A binder to this site on a bacterial hydrogenase has to cover a chemically mixed surface, where exposed hydrophobic side chains lie among acidic loops and scattered arginines. The problem is to bury the nonpolar groups without stranding the charged and polar ones beside them.

Target sequence: MPGDRPATPPARILVAGIGNVFLADDGFGCEVAQALGRRPLPEGVRVADFGIRGMDLAYRMLEGWDTVVFVDAAPRGAAPGTLFVIEPDLREIADAAPETHAMDPVRVLALARHLSEGPLPRVLVVGCEPEVRMTGEEPDVQVGLSEPVRRAVDEAVPLVEKLLADLLDRTGEEVRSQ

Starting binder sequence: DDELEKLKKEARKLLKEQVELEKEMAKVFEDIGFKNLSPEERKEAYRRYDELQDRYWATREKLKEFLEEIKREAQ

Predicted starting complex, target first:
Amino acid sequence: MPGDRPATPPARILVAGIGNVFLADDGFGCEVAQALGRRPLPEGVRVADFGIRGMDLAYRMLEGWDTVVFVDAAPRGAAPGTLFVIEPDLREIADAAPETHAMDPVRVLALARHLSEGPLPRVLVVGCEPEVRMTGEEPDVQVGLSEPVRRAVDEAVPLVEKLLADLLDRTGEEVRSQ
Amino acid sequence: DDELEKLKKEARKLLKEQVELEKEMAKVFEDIGFKNLSPEERKEAYRRYDELQDRYWATREKLKEFLEEIKREAQ
């Protein structure tokens, strides 16, 4: 938000929830994005639930963001509900396995890289180890998140808020130092 | 109960459709992102993606209704 003559524009951060809310724990990212969207957000921050709209997200990444934070459920061999924060290496996209997820951060990054002739924003992933992912082949129906992943949503909200504050503080420190 | 099982059967059909639509959309997404498409092929890929996305949203609304009812019947 500019008031008087600002020396540096505020950082622009997009938080993007990814996944399918109807496939049990695959809805983790969407649930976190929705929870954040009901809260006050710092200036320069936008939160959106993209679901499985990977094409829209790839184009949205090209709109001049400084950082994009994906929120996604991804199996990594940890206990269900385990949260992690990683910064993927964009230079290693070429050897990505295409069958990990239908719409995962790697595929979205690859498309954004293809569409852009310039640099991509900084990318962070806030991930959660799932317990249950529905395929429709199961004899029963899991409605909503498993218990450990449901608890992880509650933990992920303040984790993302702290991450955003840290990212914005670095921009504020740069302005003050000048 | 017979009503709950009928709801679950319908929900499973829609869940399979959701998964299949996601697979089809991922294939189109991969073509756009990783293949060297001609302008005509690219235009067709975007059209196909839009079509799949429309089907996804229509199926999603039906599935939401069944899942909400399953949740109520299981209470």

The starting design was a 75-residue minibinder that met the target with two helices. Each round mutated the working design, meaning the best one so far, and was compared with it. All structures and effects on binding were computed rather than measured, and reflect a prediction model's assessment of the interface.

## Round 1: L15F

L15F was predicted to be deleterious. In the binder's first helix, L15 had rested against target F22. The phenylalanine kept that contact and extended to target L23, M134, G136, D140 and V141. However, binder R12 lost its hydrogen bond to the backbone of target P139, and binder V19 lost contact with target L23. The larger ring may have gained its reach at its neighbours' expense, and L15 was retained.

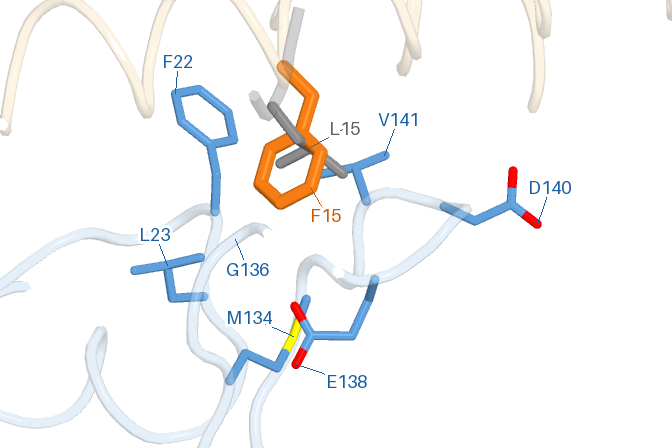
L15F near target F22, L23, M134 and V141, with the old side chain in gray, the new one in orange and target residues in blue. The close-ups each come from a single predicted structure, whose polar contacts are dashed; the text counts only contacts that most of the models share.

## Round 2: A26E/G33R/R42H

The combination A26E/G33R/R42H was predicted to be strongly deleterious and was discarded. Binder A26 had lain against target A102, while G33 only grazed target L111 and H114, and R42, in the second helix, was at the fringe of target H114. The mutant could not be placed reliably on the target. Long charged side chains may have fitted poorly where alanine and glycine had been, but no single mutation could be blamed.

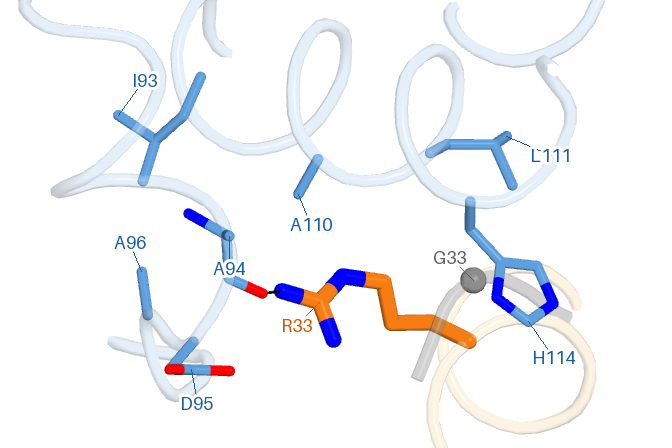
G33R beside target A110, L111, H114 and the loop from I93 to A96.

## Round 3: K8T/V19L/A26F

A strongly deleterious effect was predicted for K8T/V19L/A26F, which was not kept. In the first helix, K8 had formed a salt bridge with target D140 and touched V141, V19 had sat against target L23 and T135, and A26 had met target A102. Threonine could not supply the salt bridge, and the other mutations added bulk where contact already existed. With no dependable model of the complex, these remained possible causes only.

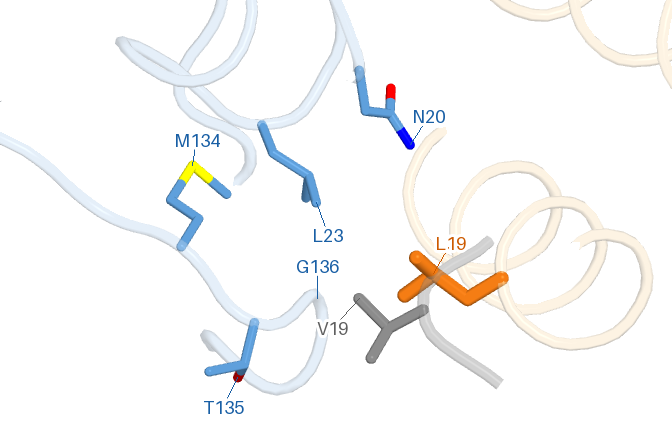
V19L among target N20, L23, M134 and T135.

## Round 4: Y56F

Y56F was predicted to be deleterious, so the tyrosine stayed. Either ring at this position in the second helix lay against target I52. Elsewhere, binder L15 gained contact with target L23, and binder Y46 lost its packing against target Y59. These shifts did not clearly explain the result, although the missing hydroxyl may have suited the polar surroundings near target N20.

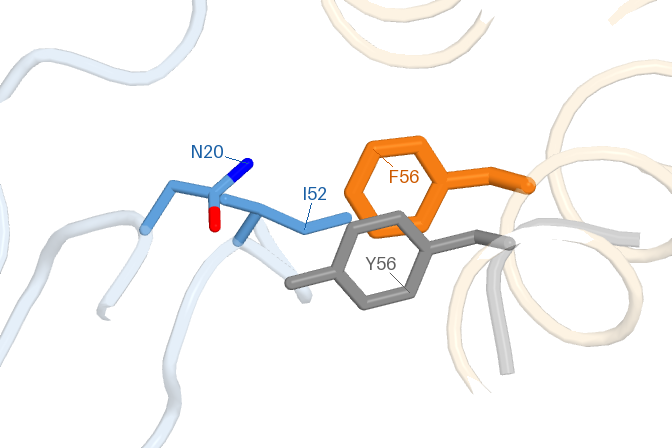
Y56F next to target N20 and I52.

## Round 5: E22D

The prediction for E22D was deleterious, and it was dropped. Binder E22, in the first helix, had hydrogen-bonded to target N20 and leaned on I52, despite lying near the like charge of target D26. The aspartate variant had no well-defined bound position. Shortening the side chain while keeping its charge plausibly compromised the reach to N20 and I52.

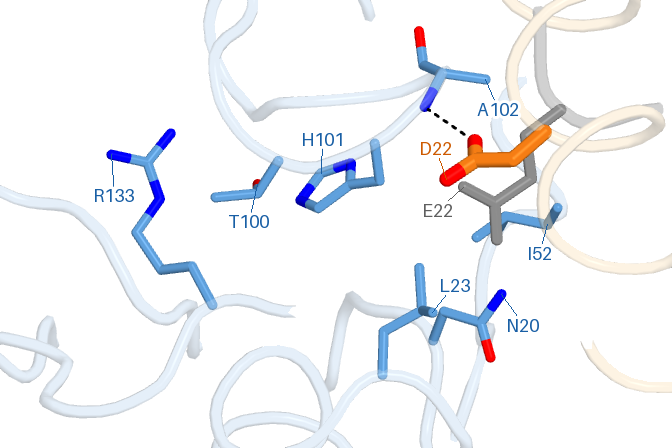
E22D with target N20, L23, I52 and R133.

## Round 6: E30K

E30K was predicted to be deleterious and was set aside. Binder E30, late in the first helix, had only brushed target P98, yet the lysine variant could not be docked with confidence. So slight a contact did not account for the loss. Reversing the charge may have been unfavorable because target R107 lay in the same region.

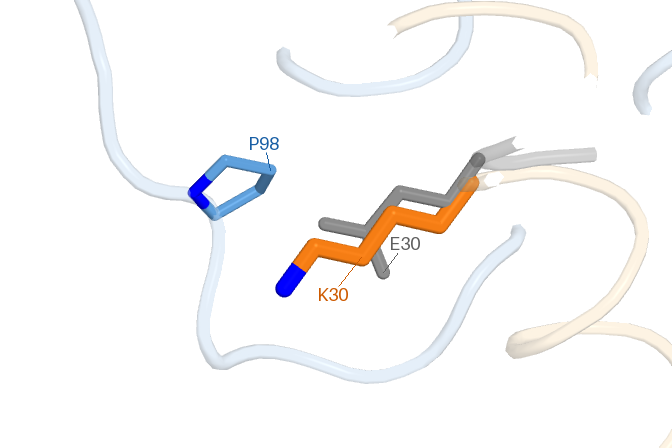
E30K near target P98.

## Round 7: F29D

For F29D the predicted effect was deleterious, and F29 was retained. This ring in the binder's first helix had nestled among target G54, M55, M103, R107, V108 and L111. With aspartate, the binding mode became uncertain. A small carboxylate would leave this largely nonpolar pocket unfilled and be costly to bury, even with an arginine nearby.

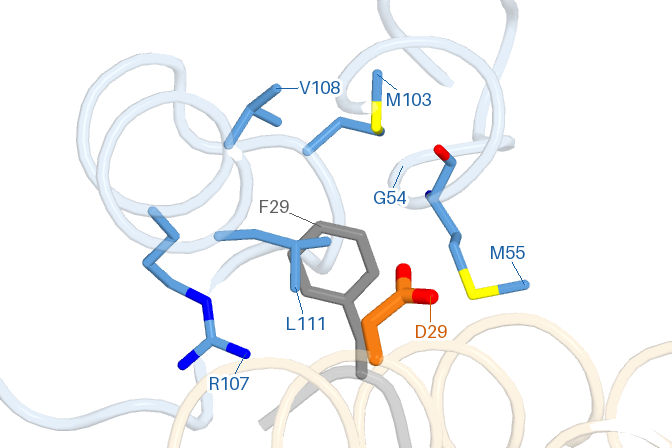
F29D in the pocket formed by target G54, M55, M103, R107, V108 and L111.

## Round 8: R12Q/K16H/G33S

R12Q/K16H/G33S was predicted to be deleterious and was not carried forward. Binder R12 had hydrogen-bonded to the backbone of target P139, K16 had formed a salt bridge with target E137, and G33 had made only marginal contact with target L111 and H114. No reliable complex emerged. Removing positive charges that faced an acidic loop was a reasonable explanation, although the serine's effect could not be separated.

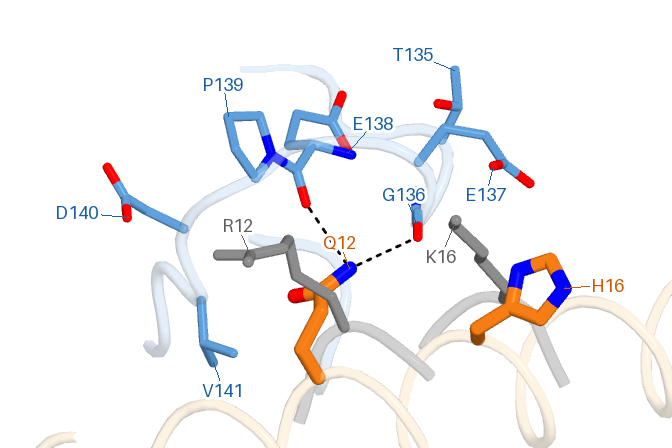
R12Q and K16H along the target loop from T135 to V141.

## Round 9: A26N/Y49Q/R60M

Together, A26N/Y49Q/R60M were predicted to be strongly deleterious, leaving the working design unchanged. Binder A26 had touched target A102. In the second helix, Y49 had covered target M55 and hydrogen-bonded to the backbone at G54 and M55, while R60 had lain against target F22. The mutant's placement was unresolved. Glutamine probably could not reproduce both the ring surface and the reach of tyrosine, but the other mutations may also have contributed.

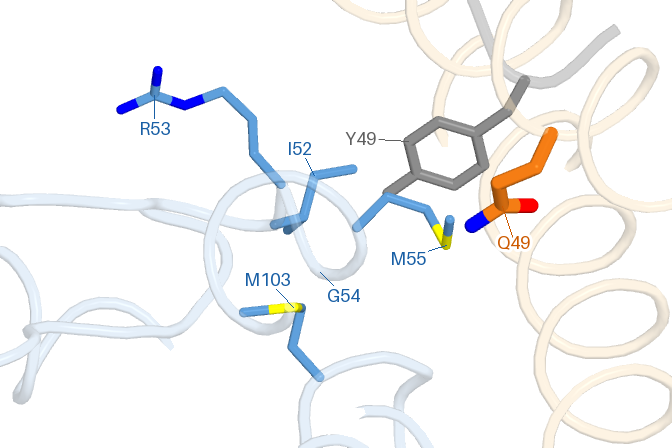
Y49Q beside target I52, R53, G54, M55 and M103.

## Round 10: G33T

G33T was predicted to be strongly beneficial and entered the working design. Glycine, at the end of the binder's first helix, had scarcely reached target L111 and H114, whereas threonine settled against A110 and L111. Its short, branched side chain appeared to fill a gap on this nonpolar helical surface, and may also have restrained a flexible backbone. The gain came even though binder E22 lost contact with target I52, and binder I32 with target M55.

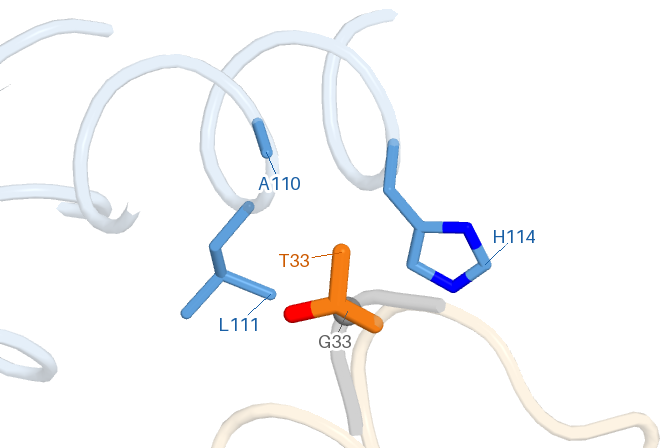
G33T against target A110, L111 and H114.

## Round 11: E30F/F34L/K64P

The predicted effect of E30F/F34L/K64P was strongly deleterious, and the set was rejected. In the working design, binder E30 now formed a salt bridge with target R107, which phenylalanine exchanged for contact with target P98. Binder F34 had rested on target A110, but leucine made no consistent contact. Proline at binder position 64 still touched target F22, although it would be expected to strain the second helix. Binder E22 regained target I52, while Y46 lost its hydrogen bond to target Y59. Any of the mutations could have contributed to the decline.

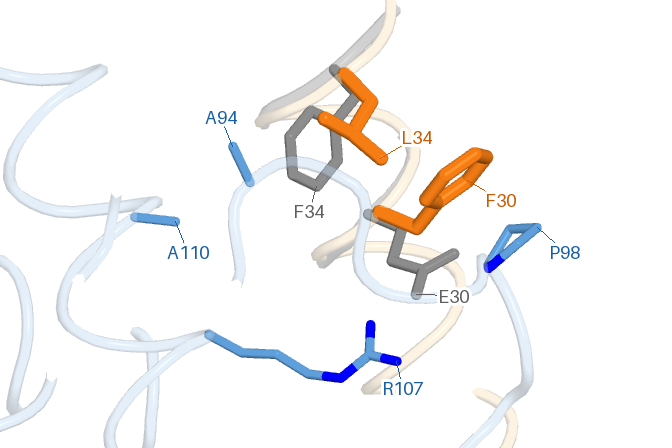
E30F and F34L near target A94, P98, R107 and A110.

## Round 12: A26E/E30R/Q53L

A26E/E30R/Q53L was predicted to be strongly deleterious and was discarded. Glutamate at binder position 26 reached target H101, which alanine had only skimmed. Arginine at position 30 hydrogen-bonded to the backbone of target P98, but replaced the salt bridge to R107 with a close approach of like charges. Leucine at binder position 53, like the glutamine before it, hardly engaged target R53, and binder F34 lost target A110. Repulsion from R107 was a likely contributor, consistent with E30K.

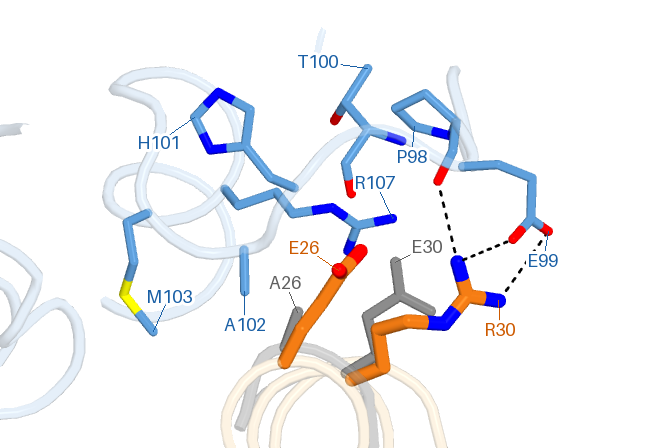
A26E and E30R beside target P98, H101, M103 and R107.

## Round 13: E22Q/E30D/W57D

A beneficial effect was predicted for E22Q/E30D/W57D, and all three mutations joined the working design. Binder Q22 kept the hydrogen bond to target N20 and recovered contact with I52. It gave up a salt bridge that E22 had by then formed with target R133, but also removed the like charge near target D26. Binder D30 preserved the salt bridge to target R107 and touched A97. In the second helix, W57 had lain against target R53, and aspartate turned that contact into a salt bridge.

Elsewhere, binder L15 gained target L23 and binder Q53 gained target R53, while binder K8 lost target D140 and V141, and K16 lost its packing against target E137. Better charge matching could explain the net gain, although no mutation was tested alone.

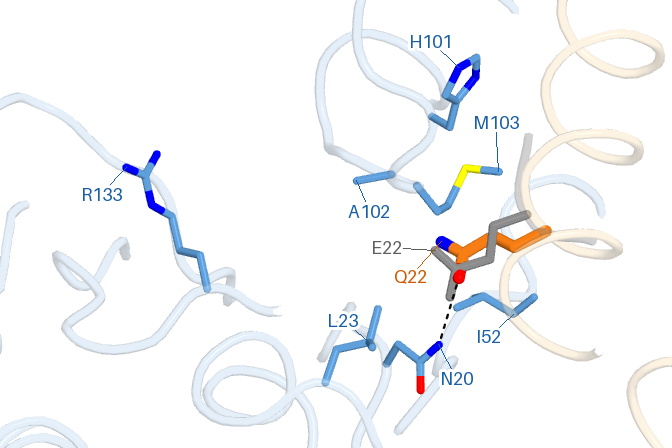
E22Q among target N20, L23, I52 and R133.

## Round 14: L15R

L15R was predicted to be neutral and was not adopted. Binder L15 had been in nonpolar contact with target F22, L23 and V141. Arginine instead hydrogen-bonded to the backbone of target G136, E138 and D140. Binder A11 and L67 gained contact with target V141, and L67 formed a backbone hydrogen bond to target Q142 while losing V143. The new interactions apparently offset the lost hydrophobic ones.

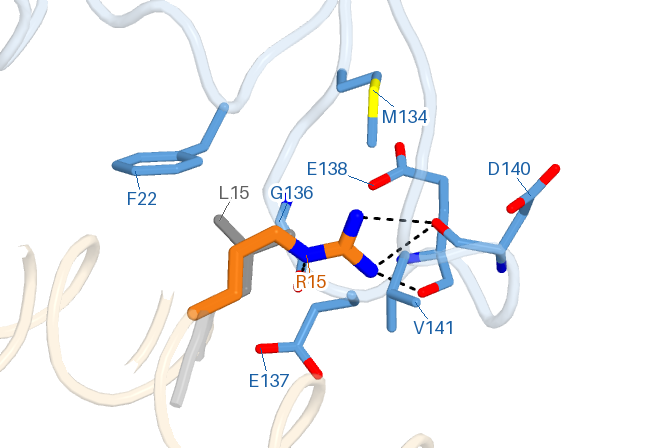
L15R with target F22, G136, E138, D140 and V141.

## Round 15: Q53M/R60S/K64R

Q53M/R60S/K64R, all in the second helix, was predicted to be beneficial and became the working design. Binder Q53 had touched target R53, and methionine extended that contact to I52, as might suit a flexible nonpolar chain. Binder S60 and R64 both stayed against target F22, as their predecessors had. Binder K8 recovered its salt bridge with target D140 and its contact with V141, and L15 reached target M134. The added hydrophobic contact may have helped, but the gain belonged to the set as a whole.

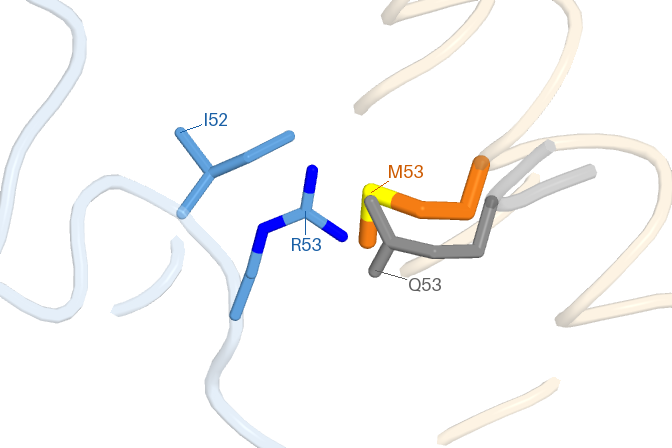
Q53M against target I52 and R53.

## The final design and the target's preferences

The best design carried E22Q/E30D/G33T/Q53M/W57D/R60S/K64R. Its interface was modelled with confidence, and its predicted binding was far better than that of the starting design.

Final binder sequence: DDELEKLKKEARKLLKEQVELQKEMAKVFDDITFKNLSPEERKEAYRRYDELMDRYDATSEKLREFLEEIKREAQ

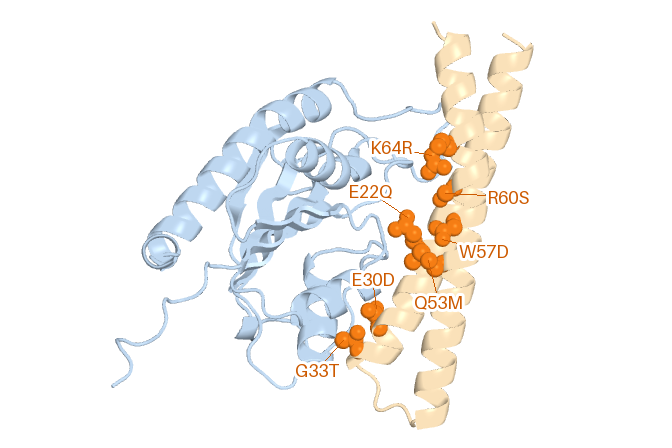
The final complex, with the target in pale blue, the binder in pale orange and side chains that differ from the start as orange spheres.

The predictions favored close-fitting nonpolar contacts. Binder F29 occupied the pocket around target M55, M103 and L111, and a compact threonine at position 33, beside target A110 and L111, gave the only gain traceable to one mutation. Binder F34, Y46 and Y49 extended this patch, while L15, L63 and L67 gathered around target F22. Around target N20 and I52, the favored binder residues were a glutamine at 22, a methionine at 53 and a tyrosine at 56, whose side chain hydrogen-bonded to N20 in the final model.

The favored charges complemented the target's: acidic residues at binder positions 30 and 57 faced target R107 and R53, and basic K8, R12 and K16 lined the target's acidic loop from E137 to D140. The predictions argued against a positive charge at binder position 30, aspartate at 22 or 29, and phenylalanine at 15 or 56. Larger residues at 26 and proline at 64 also appeared unfavorable, although they were tested only alongside other mutations.